Nanobody edits against threonyl-tRNA synthetase

The target was threonyl-tRNA synthetase from Alphaproteobacteria, possibly a single domain of it.

Target sequence: MITGPLCRAARALVEWPRDHLANVSGVNVEAIADFEMRKLDPGVEARVKLQHALEQGGALFLPEGNDGLGVRLKFRQRDVRQINRLENEGGPVGEDDI

Starting nanobody, numbered sequentially along the chain: QVQLQESGGGLEQPGGSLRLSCATSGVIVSKNLVGWYRQAPGKQRELVATFTYGGTRLYADFVEGRFTISRDNAKNTVYLQMNGLRPEDTAVYYCHALLIDLRRGTVADYWGQGTQVTVSS

Predicted structure:
């Protein structure tokens, strides 16, 4: 389940201001701000809406396990193809991987 | 147009089981937030269970492991298996979908008509 810090991190990864997340989640922007600052839990319904919106925007919330809490961007198809090409050529990252 | 149609409600004894179905059209259940709410007489509508976009199943605390949400993506249908039914589970159960339009930056909620679940005392 999304937490306030994970919400802030995911929002940064997908490059959304809070008001955009509010618009696409249906959660009030002040509630998002309070949640991200750990001042107030907006409830399970709001947290579900926030997580769902951020996932549609490209965030992937990592399962809570031995690796701890986390969020990352999903791999784009282009990035996957680039990695595969480098491995087939026996070469690595030589293009300065940008 | 989005349509949500619930079925599977009815009368059951305590400890019994029911399986609710939500047949959907105009929404893809694997790509949208689709789940279940309930409303008991005199109470506010409350979340029971839902799928996130990432496929995680989320339950309200009062479910206490008794209900299981599932879906059949090929049939575009979401289910709620309710076991260990209690009289306090008596409510109208609603299918709910949340659709996000990222291009427009908008969100819309859609609701089914509801199916009555009654658990005798």
């Amino acid at each position: 389940m999304i937490t306030g810090p994970l919400c802030r991190a995911a929002r940064a990864l997908v490059e959304w201001p809070r008001d955009h997340l509010a618009n696409v989640s249906g959660v009030n922007v002040e509630a998002i701000a309070d949640f991200e600052m750990r001042k107030l839990d907006p409830g399970v319904e709001a947290r579900v809406k926030l997580q769902h919106a951020l996932e549609q925007g490209g965030a992937l919330f990592l399962p809570e396990g031995n690796d701890g809490l986390g969020v990352r961007l999903k791999f784009r198809q282009r990035d996957v193809r680039q990695i595969n090409r480098l491995e087939n050529e026996g070469g690595p990252v030589g293009e300065d991987d940008i | 147009q989005v349509q949500l149609q619930e079925s599977g409600g009815g009368l059951e004894q305590p400890g019994g089981s029911l399986r609710l179905s939500c047949a959907t059209s105009g929404v893809i259940v694997s790509k949208n937030l689709v789940g279940w709410y309930r409303q008991a007489p005199g109470k506010q509508r409350e979340l029971v269970a839902t799928f996130t976009y990432g496929g995680t199943r989320l339950y309200a605390d009062f479910v206490e492991g008794r209900f299981t949400i599932s879906r059949d993506n090929a049939k575009n249908t979401v289910y709620l298996q309710m076991n260990g039914l209690r009289p306090e589970d008596t409510a109208v159960y609603y299918c709910h979908a949340l659709l996000i339009d990222l291009r427009r930056g908008t969100v819309a909620d859609y609701w089914g008509q509801g199916t009555q679940v009654t658990v005798s005392s």

Every structure and binding outcome here came from computed models of the interface, and none was measured.

The first mutant, L33→N in CDR1 with T106→Q in CDR3, ranked lower than the starting design, which remained the baseline. L33 had rested against target V48 and H52 and made a backbone hydrogen bond to H52, while T106 had only grazed target N23 and V24. The mutant could not be placed reliably. Lost hydrophobic packing at position 33 was a plausible cause, though the edits were not separated.

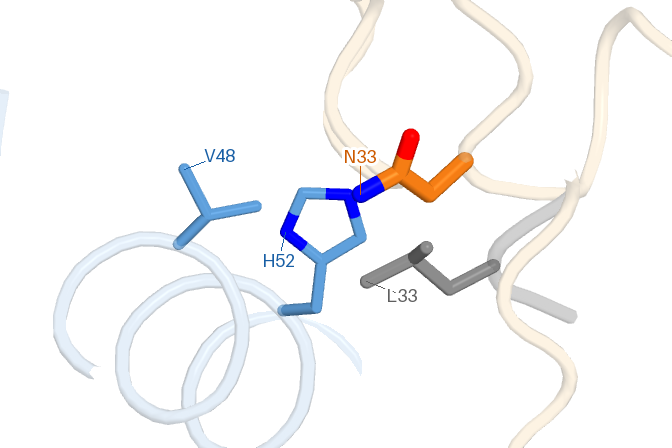
Binder L33→N, with the old side chain in gray, the new one in orange and target V48 and H52 in blue. Only one of the repeated predictions is pictured each time, with dashes for its possible hydrogen bonds; the description keeps to bonds found in a majority of the models.

L33→D with G105→V in CDR3 gave a large predicted loss. G105 had lain at the fringe of target H20, N23 and V24, and no dependable pose emerged to show the new contacts. Aspartate would put a charge beside the nonpolar target V48, and valine would restrict a loop position where glycine allowed freedom. Either could have contributed.

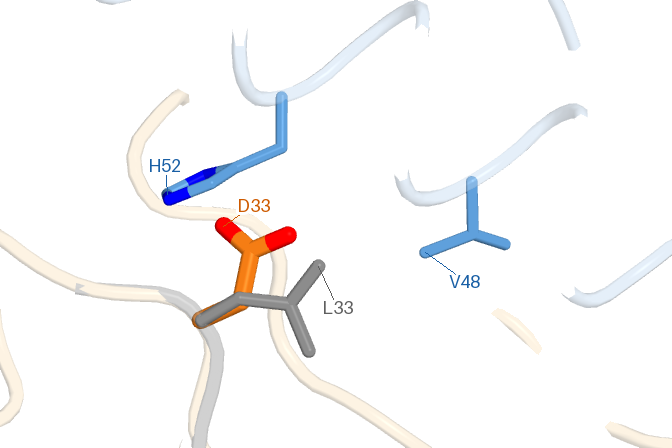
Binder L33→D near target V48 and H52, overlaid on the baseline pose.

T52→R in CDR2 and L102→Q in CDR3 were together predicted to impair binding severely. T52 had hydrogen-bonded to target E55, and L102 had nestled against target W16, V24 and Q56. Arginine might in principle pair with E55, but the modelled complex was too uncertain to tell. Its bulk, or a polar glutamine on a largely hydrophobic patch, may have fitted poorly.

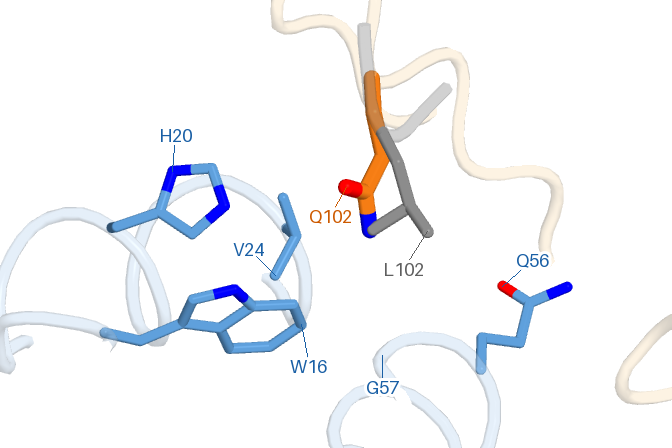
Binder L102→Q on the baseline pose, among target W16, H20, V24 and Q56.

For D109→W alone, in CDR3, the predicted effect was negative. The aspartate had made only glancing contact with target K49, and the mutant's placement was unresolved. Tryptophan removed a negative charge near that lysine and added a large ring, so either lost attraction or crowding could have been responsible.

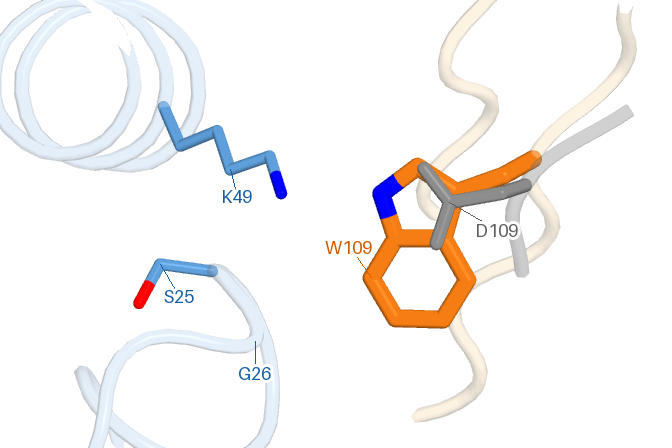
Binder D109→W beside target S25, G26 and K49.

With N32→L in CDR1 and Y53→N in CDR2, predicted affinity decreased. N32 had merely brushed target H52 and Q56, whereas Y53 had lain across H52, E55 and Q56, with backbone hydrogen bonds to H52 and E55. No trustworthy pose resulted. Asparagine would cover less of that helix than an aromatic ring, although an effect of N32→L could not be excluded.

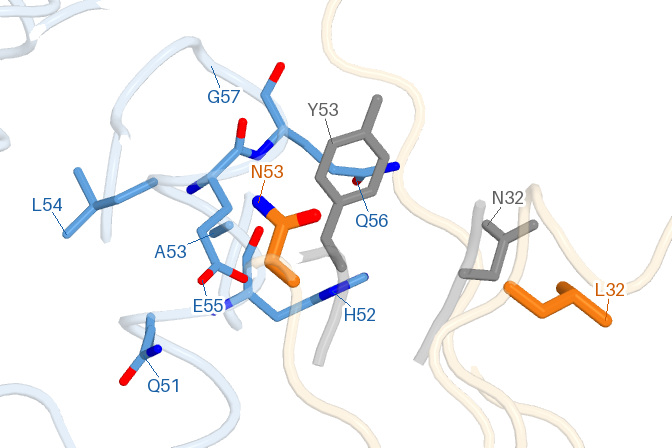
Binder N32→L and Y53→N on the baseline pose, along target Q51 through G57.

The mutant carrying L33→E and D109→N ranked far lower. Its contacts could not be assigned. Glutamate would bring a charge to the spot where leucine had covered target V48 and H52, while asparagine would remove one near target K49. The cost of burying a carboxylate was a reasonable but unconfirmed explanation.

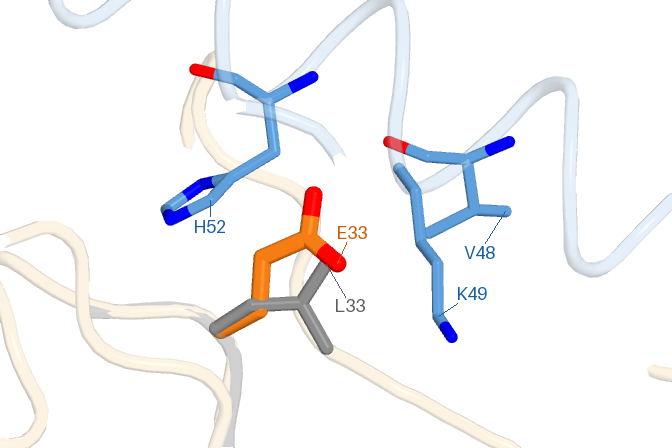
Binder L33→E superimposed on the baseline pose, with target V48, K49 and H52.

Combining L33→M with Y53→R decreased predicted affinity sharply. Both original side chains had leaned on target H52, so this mutant altered neighbouring parts of one patch, and it found no convincing pose. Methionine kept the hydrophobic character but changed the shape, and arginine exchanged a ring for a flexible, charged chain. This pair alone could not show which mattered more.

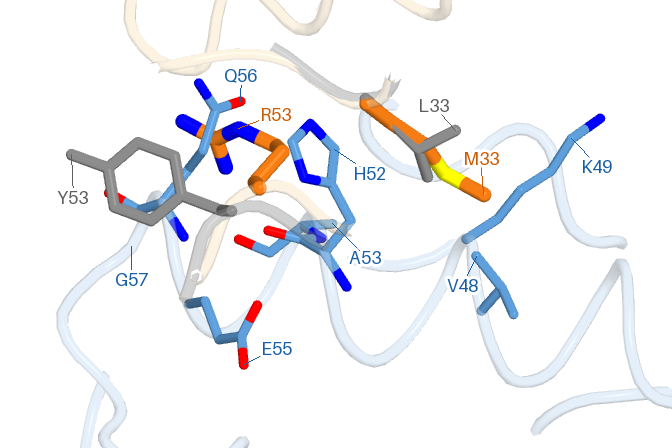
Binder L33→M and Y53→R on the baseline pose, near target V48, H52, E55 and Q56.

L98→F with D101→N, both in CDR3, was predicted to improve binding, and both edits entered the baseline. Leucine had packed against target K49, and phenylalanine kept that contact while also reaching target S25. Position 101 had no consistent target contact before or after. The broader ring probably filled the space better, although an indirect benefit from neutralising D101 remained possible.

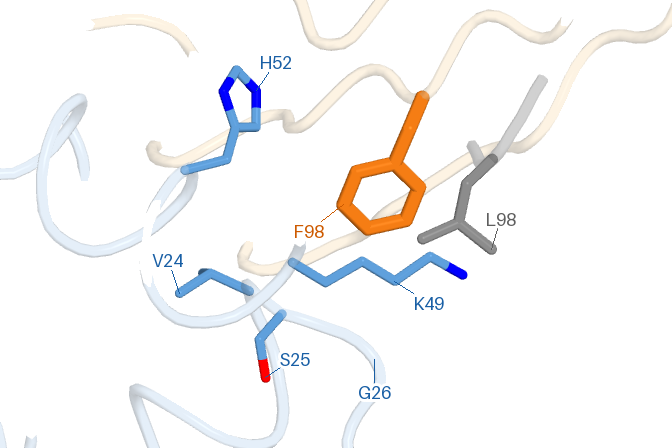
Binder L98→F among target V24, S25, G26, K49 and H52.

Y53→R, made alone on this baseline, ranked lower. Arginine still lay against target H52, E55 and Q56 and kept the backbone hydrogen bond to E55, but lost the one to H52 and sat close to the like charge of target K74. Binder K31 lost its backbone bond to target Q56 as binder I100 gained one, and binder T52 let go of target H52 and E55. Repulsion and disturbed hydrogen bonding probably outweighed the retained packing.

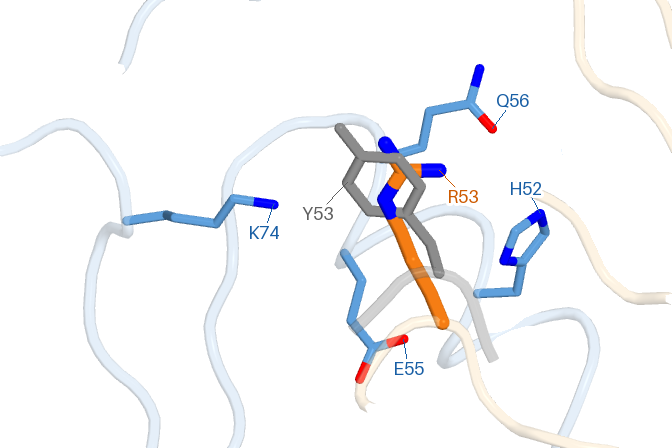
Binder Y53→R with target H52, E55, Q56 and K74.

The predicted effect of L33→W with L102→I was strongly negative. In the baseline, L33 had covered target V48 and H52, and L102 had touched target W16, V24, Q56 and E87. The mutant had no well-defined binding mode. Tryptophan might have been too large for the site at position 33, but the subtler change in branching at 102 was not tested alone.

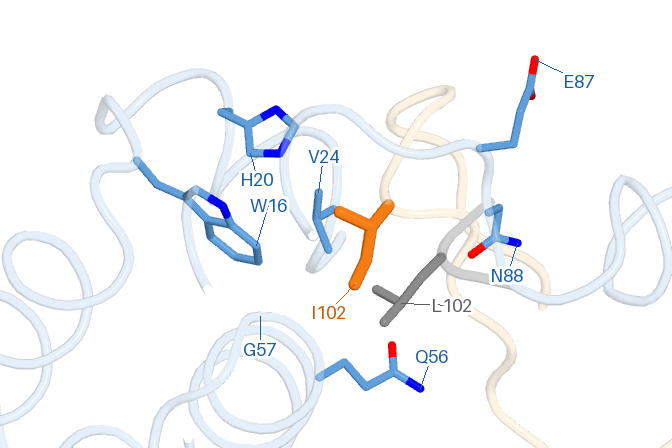
Binder L102→I near target W16, H20, V24, Q56 and E87.

F98→N produced a predicted loss. Where the ring had pressed against target S25 and K49, asparagine scarcely reached S25, K49 or H52. The pose moved, and a salt bridge that binder D109 made with target K49 in the baseline disappeared. This single edit supported the idea that position 98 benefited from a large nonpolar side chain.

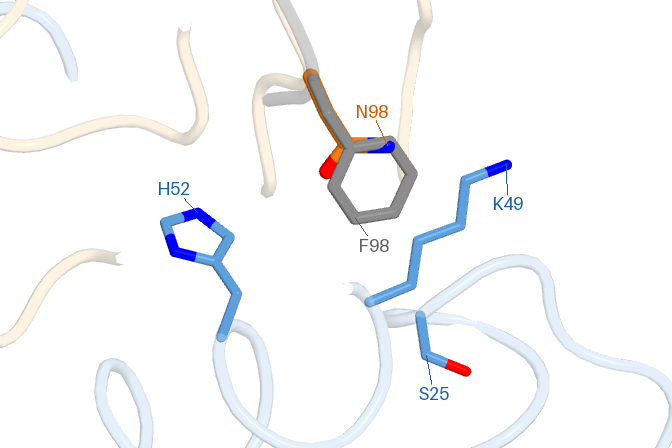
Binder F98→N with target S25, K49 and H52, the old binder overlaid on the new pose.

D109→P ranked far below the baseline. The edit removed the carboxylate that paired with target K49, and the complex could no longer be modelled with confidence. Proline also constrains the backbone, so distortion at the base of CDR3 may have added to the cost of the missing salt bridge.

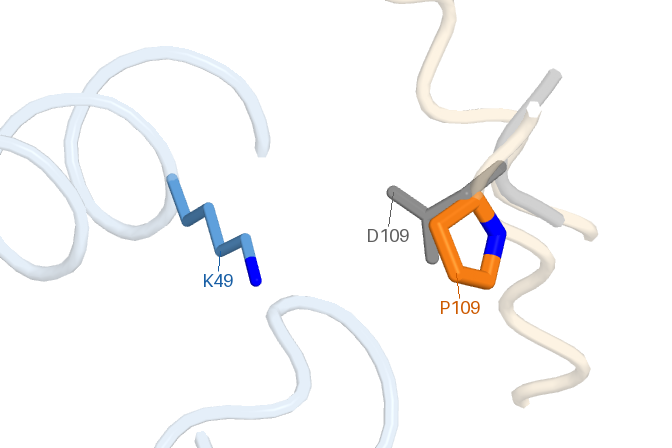
Binder D109→P next to target K49.

I100→L in CDR3 was predicted to impair binding. Isoleucine had fitted among target V24, H52, A53 and Q56. Leucine kept all but H52, and binder K31 lost its backbone hydrogen bond to target Q56. Since the two side chains match in size and are similarly hydrophobic, the position of the branch seemed to matter.

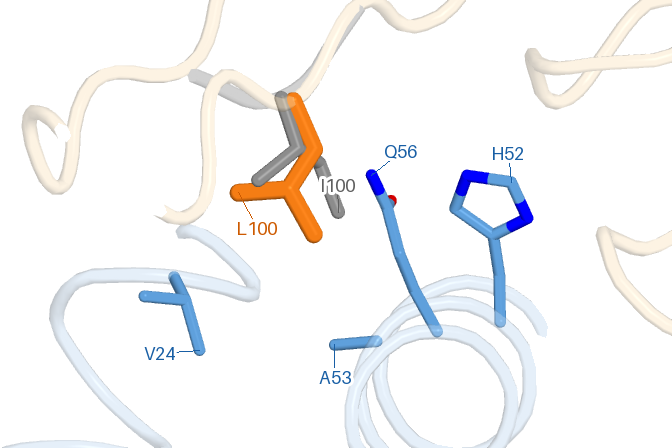
Binder I100→L among target V24, H52, A53 and Q56.

Pairing L33→Y with G54→P in CDR2 brought a large predicted loss. G54 had made a backbone hydrogen bond to target E55, and the mutant's pose was too doubtful to read. Proline has no amide hydrogen to donate and could have broken that bond, while tyrosine might have crowded target V48 and H52, where leucine had fitted.

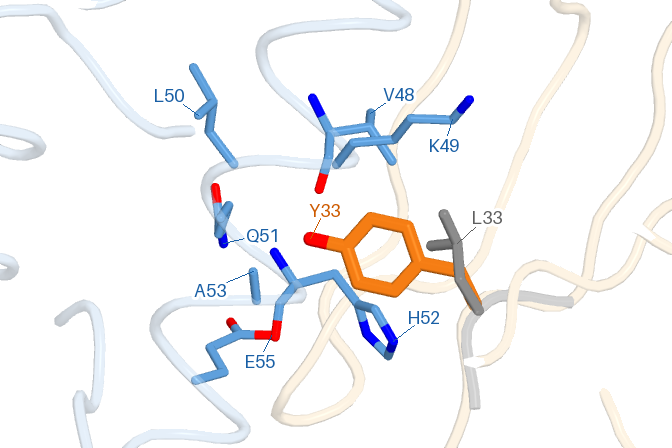
Binder L33→Y laid onto the baseline pose, facing target V48, K49, H52 and E55.

With I100→T, predicted affinity decreased. Threonine held on to target V24 but gave up H52, A53 and Q56, and binder T52 stopped packing against target H52. Threonine branches at the same carbon as isoleucine but is smaller and polar. Together with the leucine mutant, this suggested that the site favored isoleucine's shape as well as its nonpolar bulk.

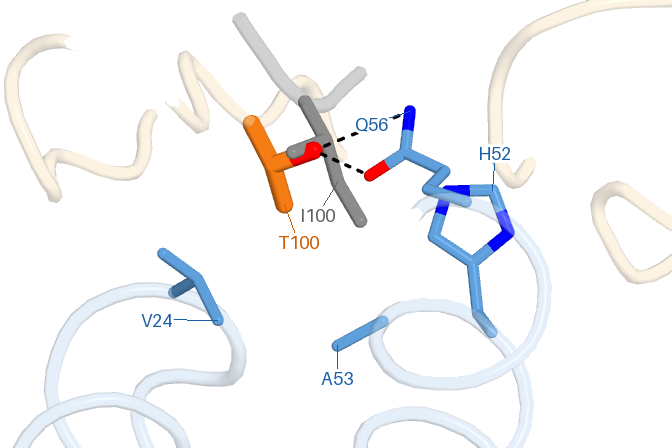
Binder I100→T with target V24, H52, A53 and Q56.

L102→P was predicted to impair binding greatly. No reliable pose was obtained. Proline's compact ring probably could not cover target W16, V24, Q56 and E87 as leucine had, and its rigid backbone may also have bent CDR3 away from that surface.

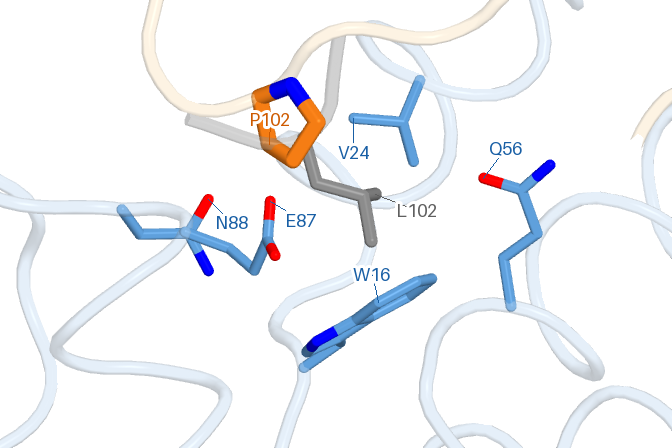
Binder L102→P on the baseline pose, near target W16, V24, Q56 and E87.

V107→N in CDR3 ranked higher and was carried into the baseline. Valine had leaned on target V24, whereas asparagine hydrogen-bonded to the backbone of target N23. Binder T52 and I100 both lost their packing against target H52, so those contacts appeared dispensable here. An accessible stretch of target backbone may have suited an amide better than a small hydrophobic group.

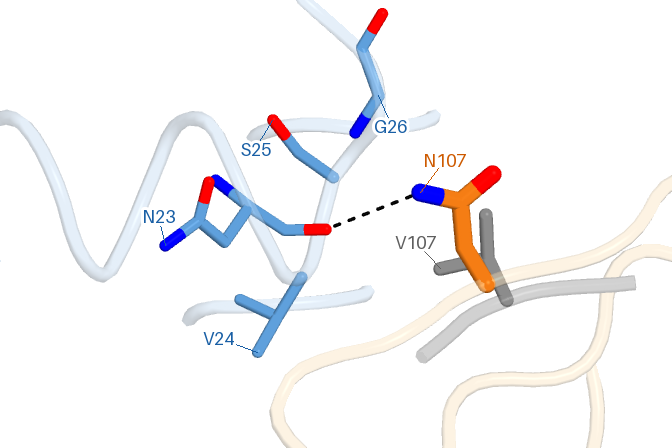
Binder V107→N alongside target N23, V24, S25 and G26.

T52→L with L102→I gave a predicted gain, and both edits were kept. Position 52 traded its hydrogen bond to target E55 for packing against target V48. I102 stayed on target W16 and Q56, left V24 and E87, and added a backbone hydrogen bond to H20. The pose shifted: binder Y53 now packed against target K74 and hydrogen-bonded to it, while binder L33 and Y53 lost their backbone bonds to target H52. Better hydrophobic cover and the new seating may have helped, but neither edit could be credited alone. The acceptance of I102 here made L33→W the likelier cause of the earlier loss with that pair.

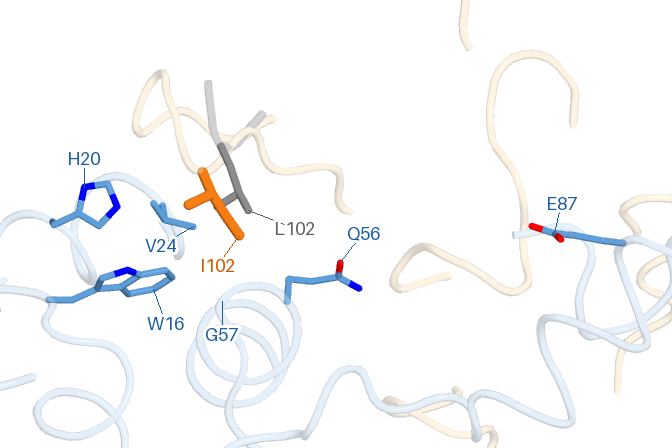
Binder L102→I among target W16, H20, V24, Q56 and E87.

This mutant was the best design overall and ranked far higher than the start. It carried T52→L, L98→F, D101→N, L102→I and V107→N, and its interface was predicted with confidence.

Final sequence: QVQLQESGGGLEQPGGSLRLSCATSGVIVSKNLVGWYRQAPGKQRELVATFLYGGTRLYADFVEGRFTISRDNAKNTVYLQMNGLRPEDTAVYYCHAFLINIRRGTNADYWGQGTQVTVSS

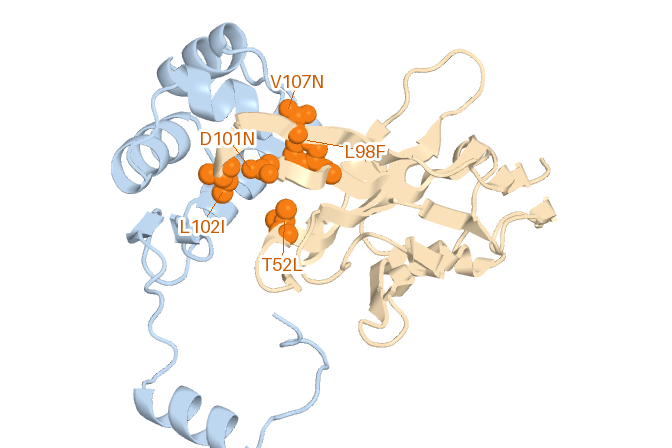
The final complex, with the target in pale blue, the binder in pale orange and side chains that differ from the start as orange spheres.

The predictions favored closely fitting hydrophobic side chains against the target's helices. Binder L33 and L52 covered target V48, with L33 also on H52. Binder F98 spanned target S25, K49 and H52, binder I100 fitted target V24, A53 and Q56, and a branched aliphatic residue at binder position 102 met target W16. The framework residues L47 and L58, never edited, added packing on target V44 and M1, respectively.

Around this core, the models favored matched polar partners: binder Y53 with target K74, binder N107 with the backbone of target N23, and binder D109 with target K49. Hydrogen bonds from binder Y37 to target E45 and from the backbone of binder K31 to target Q56 were also present, though neither position was varied.

The predictions disfavored arginine at binder position 53, small polar residues at 98 or 100, leucine at 100, tryptophan at 109, and especially proline at 102 or 109. Every mutant that replaced L33 also ranked lower. Each carried a second edit, so the evidence was indirect, but it favored keeping leucine there.